# Fitting a minibinder to the helices of ArsR1

How do you cover a greasy patch of protein that has charges around its rim? The site on ArsR1, an arsenic resistance transcriptional regulator from Rhodospirillales, poses that problem: its helices present leucine, isoleucine, valine and tryptophan alongside arginine and aspartate.

The target sequence: MIDADTLIQVLGDPTRLRALVLLTEEGTLCVCELTAALDVSQPKMSRHLAAMRALDVVEDWRVANRVFYRLNPGLPVWARRVINHLSDSVIAGHEFKQIGERLKDMPNRPQQRADFNSAEGDRKVGDPVSPEHA

The starting 69-residue minibinder: QSERERRREELKERLKSYVKVFIFLARVLAAMIKDGEMDPEEIKELAEFIIKLAEEIIKLYKKLKEAEQ

Co-folded model of the target and the binder:
Amino acid sequence: MIDADTLIQVLGDPTRLRALVLLTEEGTLCVCELTAALDVSQPKMSRHLAAMRALDVVEDWRVANRVFYRLNPGLPVWARRVINHLSDSVIAGHEFKQIGERLKDMPNRPQQRADFNSAEGDRKVGDPVSPEHA
Amino acid sequence: QSERERRREELKERLKSYVKVFIFLARVLAAMIKDGEMDPEEIKELAEFIIKLAEEIIKLYKKLKEAEQ
Repeated sequence: MIDADTLIQVLGDPTRLRALVLLTEEGTLCVCELTAALDVSQPKMSRHLAAMRALDVVEDWRVANRVFYRLNPGLPVWARRVINHLSDSVIAGHEFKQIGERLKDMPNRPQQRADFNSAEGDRKVGDPVSPEHA
Repeated sequence: QSERERRREELKERLKSYVKVFIFLARVLAAMIKDGEMDPEEIKELAEFIIKLAEEIIKLYKKLKEAEQ
């Protein structure tokens, strides 16, 4: 179970803050999408994501040759509310418009946005992350 | 030495991030109170988190001052 000290530890890094906000706004994103949107190197982004996963703030999910991330569904309500408050503040800022534009303009973006959890997921696309892994 | 200087720089960057987050959340709390219709439990929840963040800011500031002296 995540506590306040753990969430505070994560928020001490501006890249992690922006990643949490972007995941809040988008739901699920792959490493390549996060790297492109936040304009950071893939090794640096992968290190941030691994750190947040080790703290149970995000969880990863493998689909074919890609790794996707989302906020941990098991986050307690208070923690989700704090992240939502920060997201509302951050998305109002000018910097986040640039983040959104980079994501929108990204080439070869995974079909995640078109999939919308449709019942037509007949590929070997992984099931949505199970809630009991929280 | 460069390890000590790097650690000091990391503390400074973390402190800046915490202060930014503190300011964002304090403004949210002020807006919730001004609204007057917000659930008191949600106001308490956010206020308690802000207090913990302030404690971490103070602790980090002391660490930074000790590392500079």

Every structure here is model-generated, and every effect on binding is predicted from those structures rather than measured. Each mutant is compared with the parent sequence, meaning the best design so far, and all swaps are in the binder.

## Helix 1 and its neighbors

What happens when Y18W, V28N and E45Y go in together? The mutant underperforms badly in silico. Binder Trp18 covers target Ile8, Leu11 and Gly12 as tyrosine did, but lacks its hydrogen bond to the Ile8 backbone. Asn28 stays against target His85, while Tyr45 trades a salt bridge with target Arg81 for packing near the target's N-terminus. The pose shifts, and no single swap can be blamed.

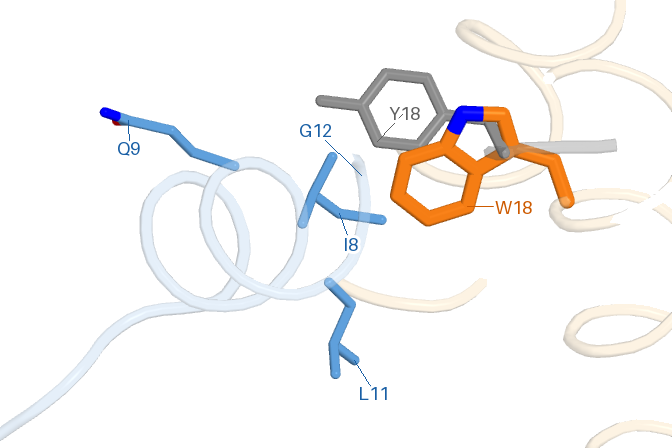
Y18W beside target Ile8, Gln9, Leu11 and Gly12, with the old side chain gray, the new one orange and target residues blue. These views use one predicted model apiece and draw its polar contacts as dashes; the text counts only contacts that most of the models share.

What does L25A do on its own? It is predicted to destabilize the complex severely. Binder Leu25 rests on target Leu86, whereas alanine only grazes target Val82. The binder shifts and its Ser17 leaves target Leu11 and Gly12, suggesting that leucine's hydrophobic bulk helps seat the whole helix.

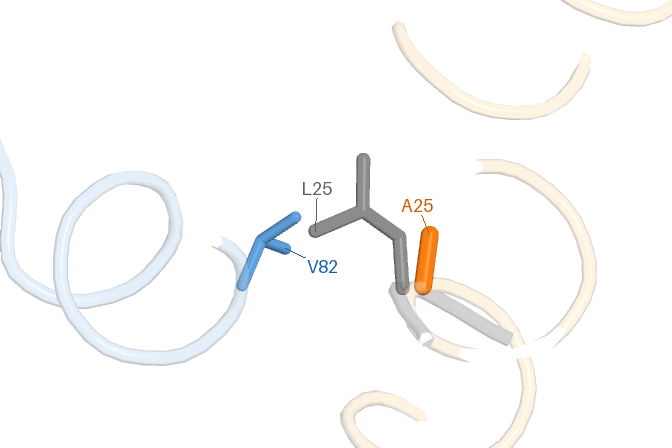
L25A near target Val82, with the old binder laid onto the new pose.

How does the combination of R14T, Y18W and E45D fare? It is far less likely to bind, by the model. In the parent, binder Arg14 and Tyr18 cover target Gly12, and Glu45 pairs with target Arg81. The shorter aspartate might fall short of that arginine, but the mutant has no reliable pose in which to check.

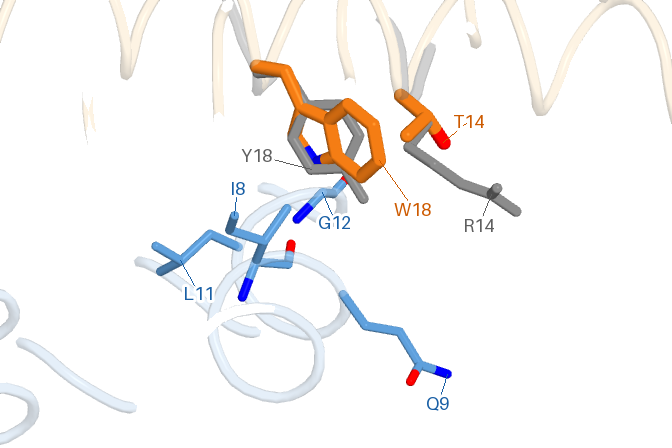
Y18W and R14T laid onto the parent's pose, near target Ile8, Gln9, Leu11 and Gly12.

## Around the target's Gly12 and Arg18

What about reversing a charge with K20E? This swap is predicted to stabilize the complex. Binder Lys20 sits close to target Arg18, positive against positive, and glutamate turns that encounter into a salt bridge. The pairing apparently outweighs a new like-charge approach to target Glu95. Binder Ser17 also gains a hydrogen bond to the backbone of target Asp13, and K20E joins the parent sequence.

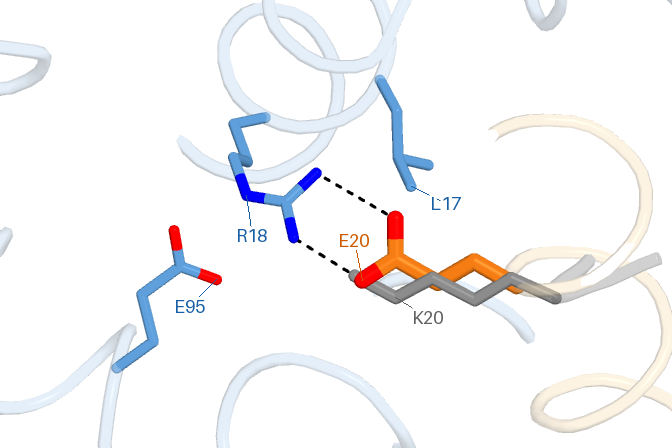
K20E with target Leu17, Arg18 and Glu95.

Where do Y18R, E20Q and L53I take the new parent? Far downhill in silico, with no trustworthy pose. Neutral glutamine cannot keep the salt bridge to target Arg18, and the other swaps alter both binder Tyr18 and Leu53, which lie on target Ile8. Any of these could contribute.

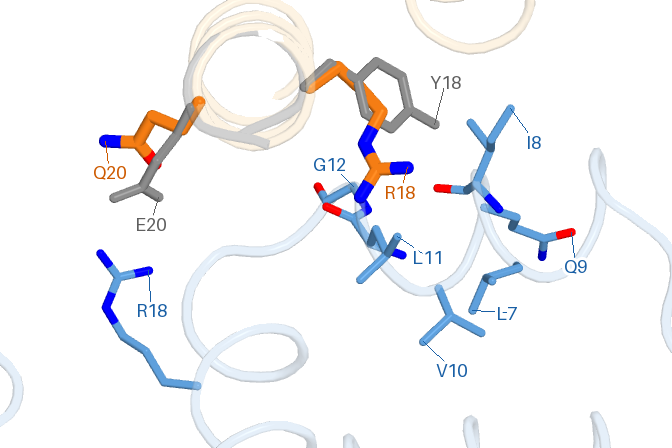
Y18R and E20Q laid onto the parent's pose, near target Ile8, Leu11, Gly12 and Arg18.

And if S17T, F24I and M32E arrive together? The mutant outperforms its parent in silico. Binder Thr17 gives up serine's hydrogen bonds to the backbone of target Leu11 and Asp13, but extends its packing to Pro14. Ile24 keeps target Ser89 and exchanges Val90 for Leu86. Glu32 makes no lasting contact, and binder Met38 takes over from Met32 at target His85. Better nonpolar fit may explain the gain, though the credit is shared. All three swaps carry forward.

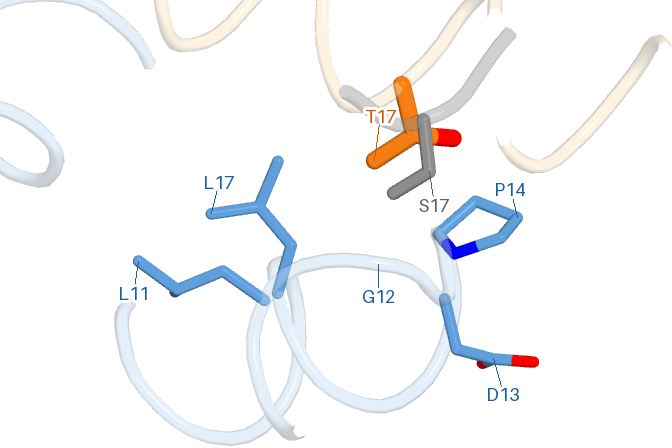
S17T beside target Leu11, Gly12, Asp13, Pro14 and Leu17.

## Helix 2 and the hydrophobic patch

What comes of R14M, K52Y and L53M? The model rates binding far less likely. Binder Met14 scarcely reaches target Gly12, where arginine lay. Tyr52 loses lysine's salt bridge to target Asp5 and leans on Ala4 and Ile8, while Met53 retains leucine's contact with Ile8. The effects cannot be separated here.

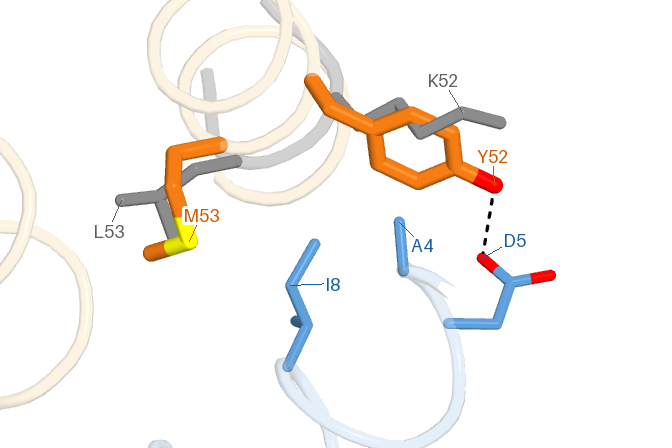
K52Y and L53M facing target Ala4, Asp5 and Ile8.

How does K52M behave alone? Predicted stability is essentially unchanged, so the parent stays. Methionine keeps the contact with target Ala4 and drops the salt bridge to Asp5. That charge pair seems dispensable, so its loss is unlikely to explain the previous mutant by itself.

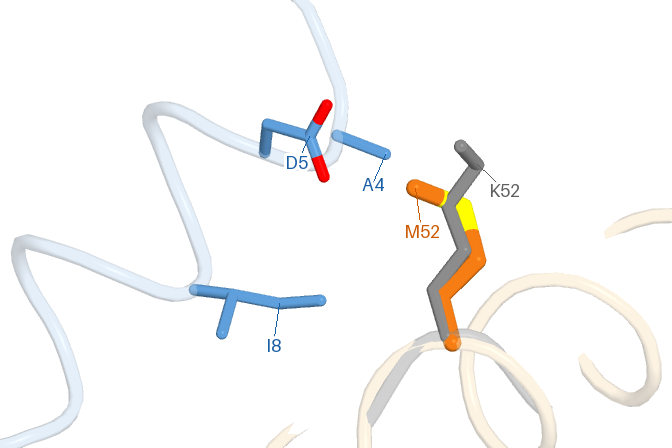
K52M near target Ala4, Asp5 and Ile8.

What is the effect of E20Q, F49M and L53F? A large predicted destabilization. Binder Gln20 loses the bridge to target Arg18. The ring of binder Phe49 spans target Ala4, Leu7, Ile8, Leu11, Trp78 and Val82, and methionine lets go of Leu11 and Val82. Phe53 reaches beyond target Ile8 to Leu11 and Gly12, perhaps crowding binder Tyr18, which loses its hydrogen bond.

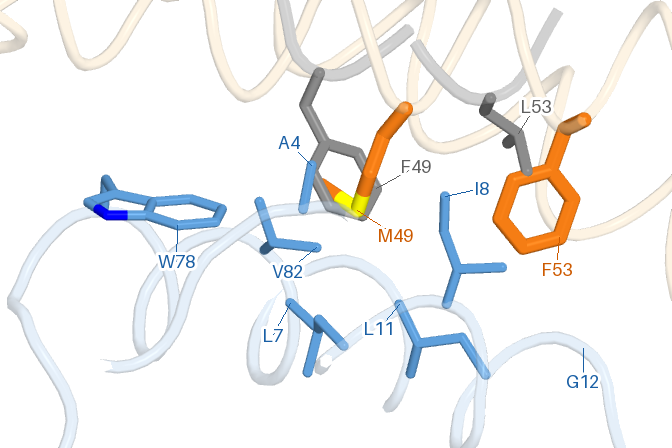
F49M and L53F against target Ala4, Leu7, Ile8, Leu11, Gly12, Trp78 and Val82.

How does the interface respond to R14K, E20K and L25D? The mutant falls far behind in silico and finds no dependable pose. Besides changing the binder residue over target Gly12, it would return a positive charge to the vicinity of target Arg18 and put a carboxylate against Val82 and Leu86. Both are plausible penalties.

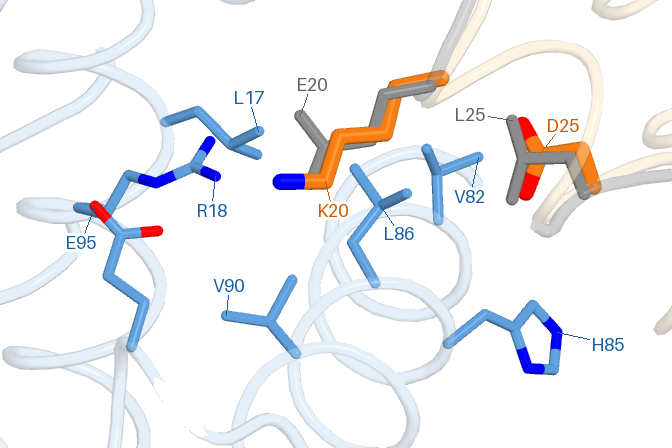
L25D and E20K laid onto the parent's pose, near target Arg18, Val82, His85 and Leu86.

What does the isomeric swap L53I do? It is predicted to destabilize the complex sharply. Isoleucine still meets target Ile8, but binder Arg14 loses target Gly12 and binder Tyr18 loses Leu11. Branching closer to the backbone may disturb how the binder's helices sit together.

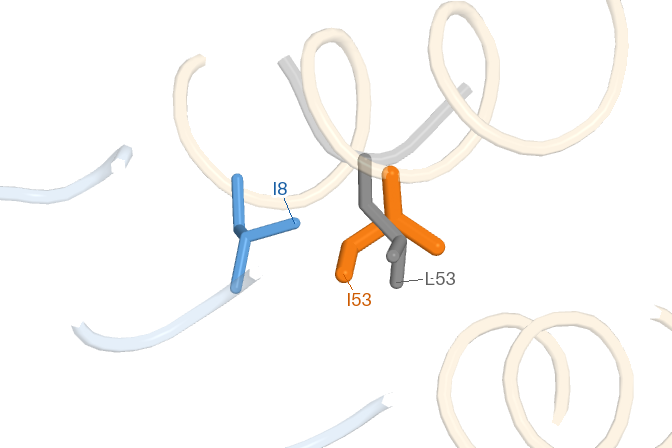
L53I next to target Ile8.

What about adding a hydroxyl with F49Y? Binding becomes much less likely, by the model. Tyrosine keeps most of phenylalanine's partners but loses target Leu11, as does binder Tyr18, and the bridge from binder Glu20 to target Arg18 disappears. A polar tip probably fits poorly in this greasy pocket.

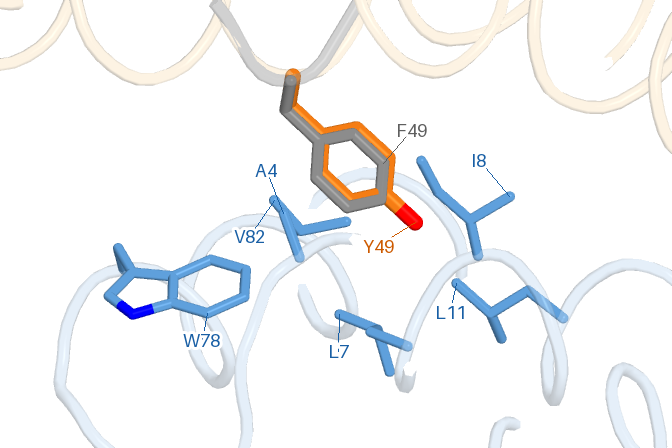
F49Y among target Ala4, Leu7, Ile8, Leu11, Trp78 and Val82.

How do E13D, Y18F and F49Q perform as a set? They underperform heavily in silico, leaving no credible pose. The swaps shorten the binder residue on target Pro14, remove the Tyr18 hydroxyl and replace the central ring with an amide. That last change is a natural suspect, given F49Y, but it is not isolated.

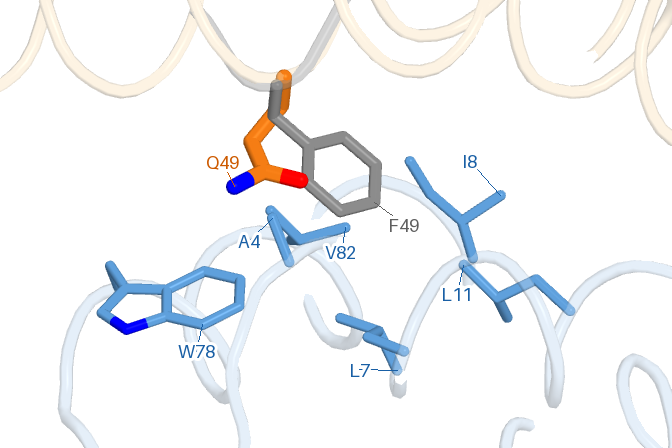
F49Q laid onto the parent's pose, among target Ala4, Leu7, Ile8, Leu11, Trp78 and Val82.

And E13A with E20M and F49A? Again the complex is predicted to be far less stable, and its pose is uncertain. The binder gives up the glutamates that meet target Pro14 and Arg18, and alanine would presumably leave the Phe49 pocket largely empty.

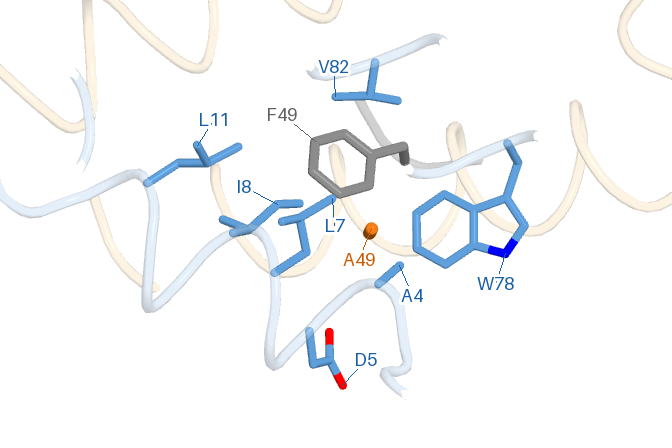
F49A with target Ala4, Leu7, Ile8, Leu11, Trp78 and Val82.

## Over the target's Leu86 and Ile8

What does the larger side chain of V21W bring? The mutant underperforms in silico. Tryptophan touches target Leu17 and Leu86 just as valine does, but the binder shifts. Its Glu13 leaves target Pro14, and its Arg14 and Thr17 leave Gly12. A new salt bridge from binder Glu32 to target Arg81 does not appear to compensate for a ring that is probably too bulky.

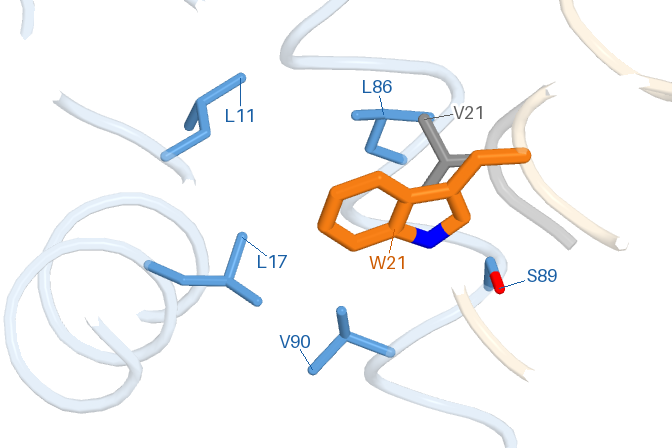
V21W near target Leu11, Leu17, Leu86, Ser89 and Val90, with the old binder laid onto the new pose.

How does L53V compare with the parent? It is far less likely to bind, by the model. Valine stays on target Ile8, yet helix 1 loses contacts with target Leu11, Gly12 and Pro14. The echo of L53I suggests that leucine's shape matters as well as its hydrophobicity.

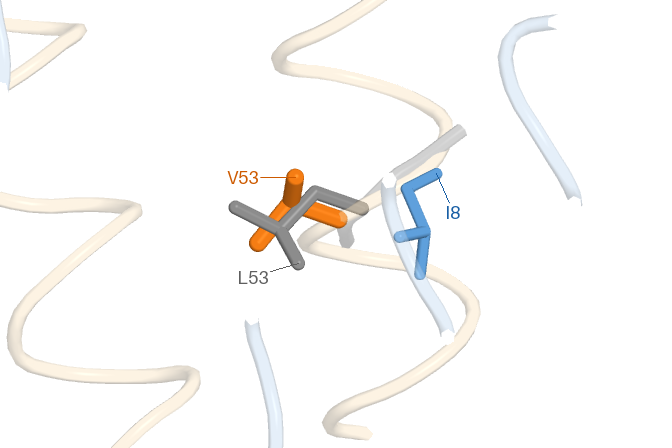
L53V next to target Ile8.

What follows from Y18N, V28A and K62R? Together they are predicted to stabilize the complex. Binder Asn18 only brushes target Ile8 and Gly12, surrendering tyrosine's packing and hydrogen bond. Ala28 remains on target His85, and position 62 makes no stable target contact before or after. Binder Phe49 loses target Leu11, but binder Arg14 and Glu56 now hydrogen-bond to target Gln9, and Met38 moves from His85 to Arg81. A smaller residue at 18 may let these neighbors approach Gln9, though no swap is tested alone. All three are kept.

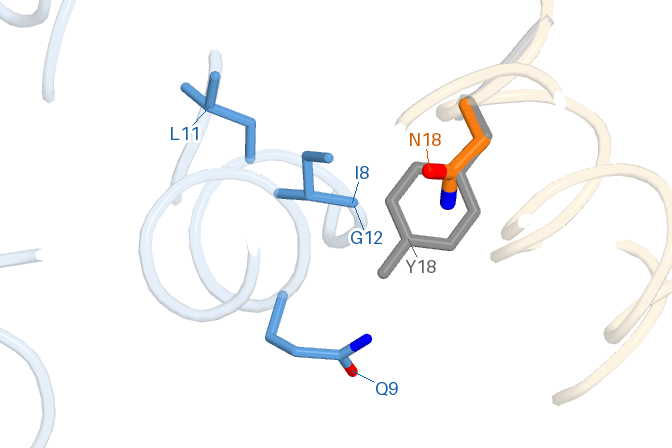
Y18N beside target Ile8, Gln9, Leu11 and Gly12.

## What ArsR1 asks of a binder

That mutant is the best overall, combining S17T, Y18N, K20E, F24I, V28A, M32E and K62R. It far outperforms the starting design in silico, with a confidently predicted interface.

Its sequence: QSERERRREELKERLKTNVEVFIILARALAAEIKDGEMDPEEIKELAEFIIKLAEEIIKLYRKLKEAEQ

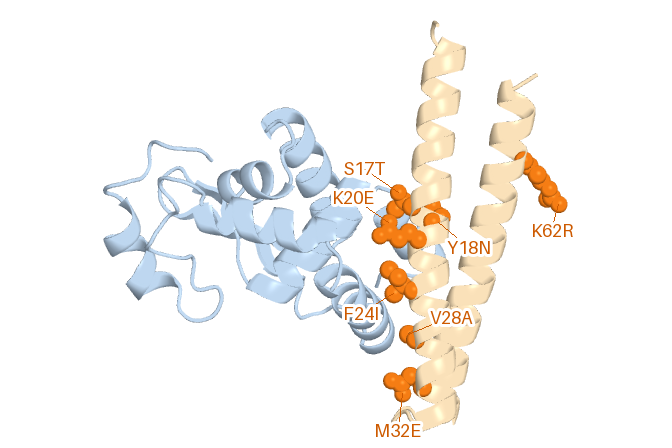
The final complex, with the target pale blue, the binder pale orange and side chains that differ from the start as orange spheres.

The predictions favor a closely fitted hydrophobic center. That means binder Phe49 among target Leu7, Ile8, Trp78 and Val82, Leu53 on target Ile8, Leu25 on target Val82 and Leu86, and a compact Val21 on target Leu17 and Leu86.

At the rim, they favor glutamate at binder position 20, facing target Arg18. The best design also pairs Glu42 and Glu45 with target Arg81, and Arg14 and Glu56 with target Gln9, although these are never tested singly. Binder Thr17, Asn18, Ile24 and Ala28 are supported only in combination, while position 52 tolerates losing its charge.

The model argues against a positive charge at binder position 20, a bulky ring at 21, trimming Leu25, a polar group at 49 and beta-branching at 53.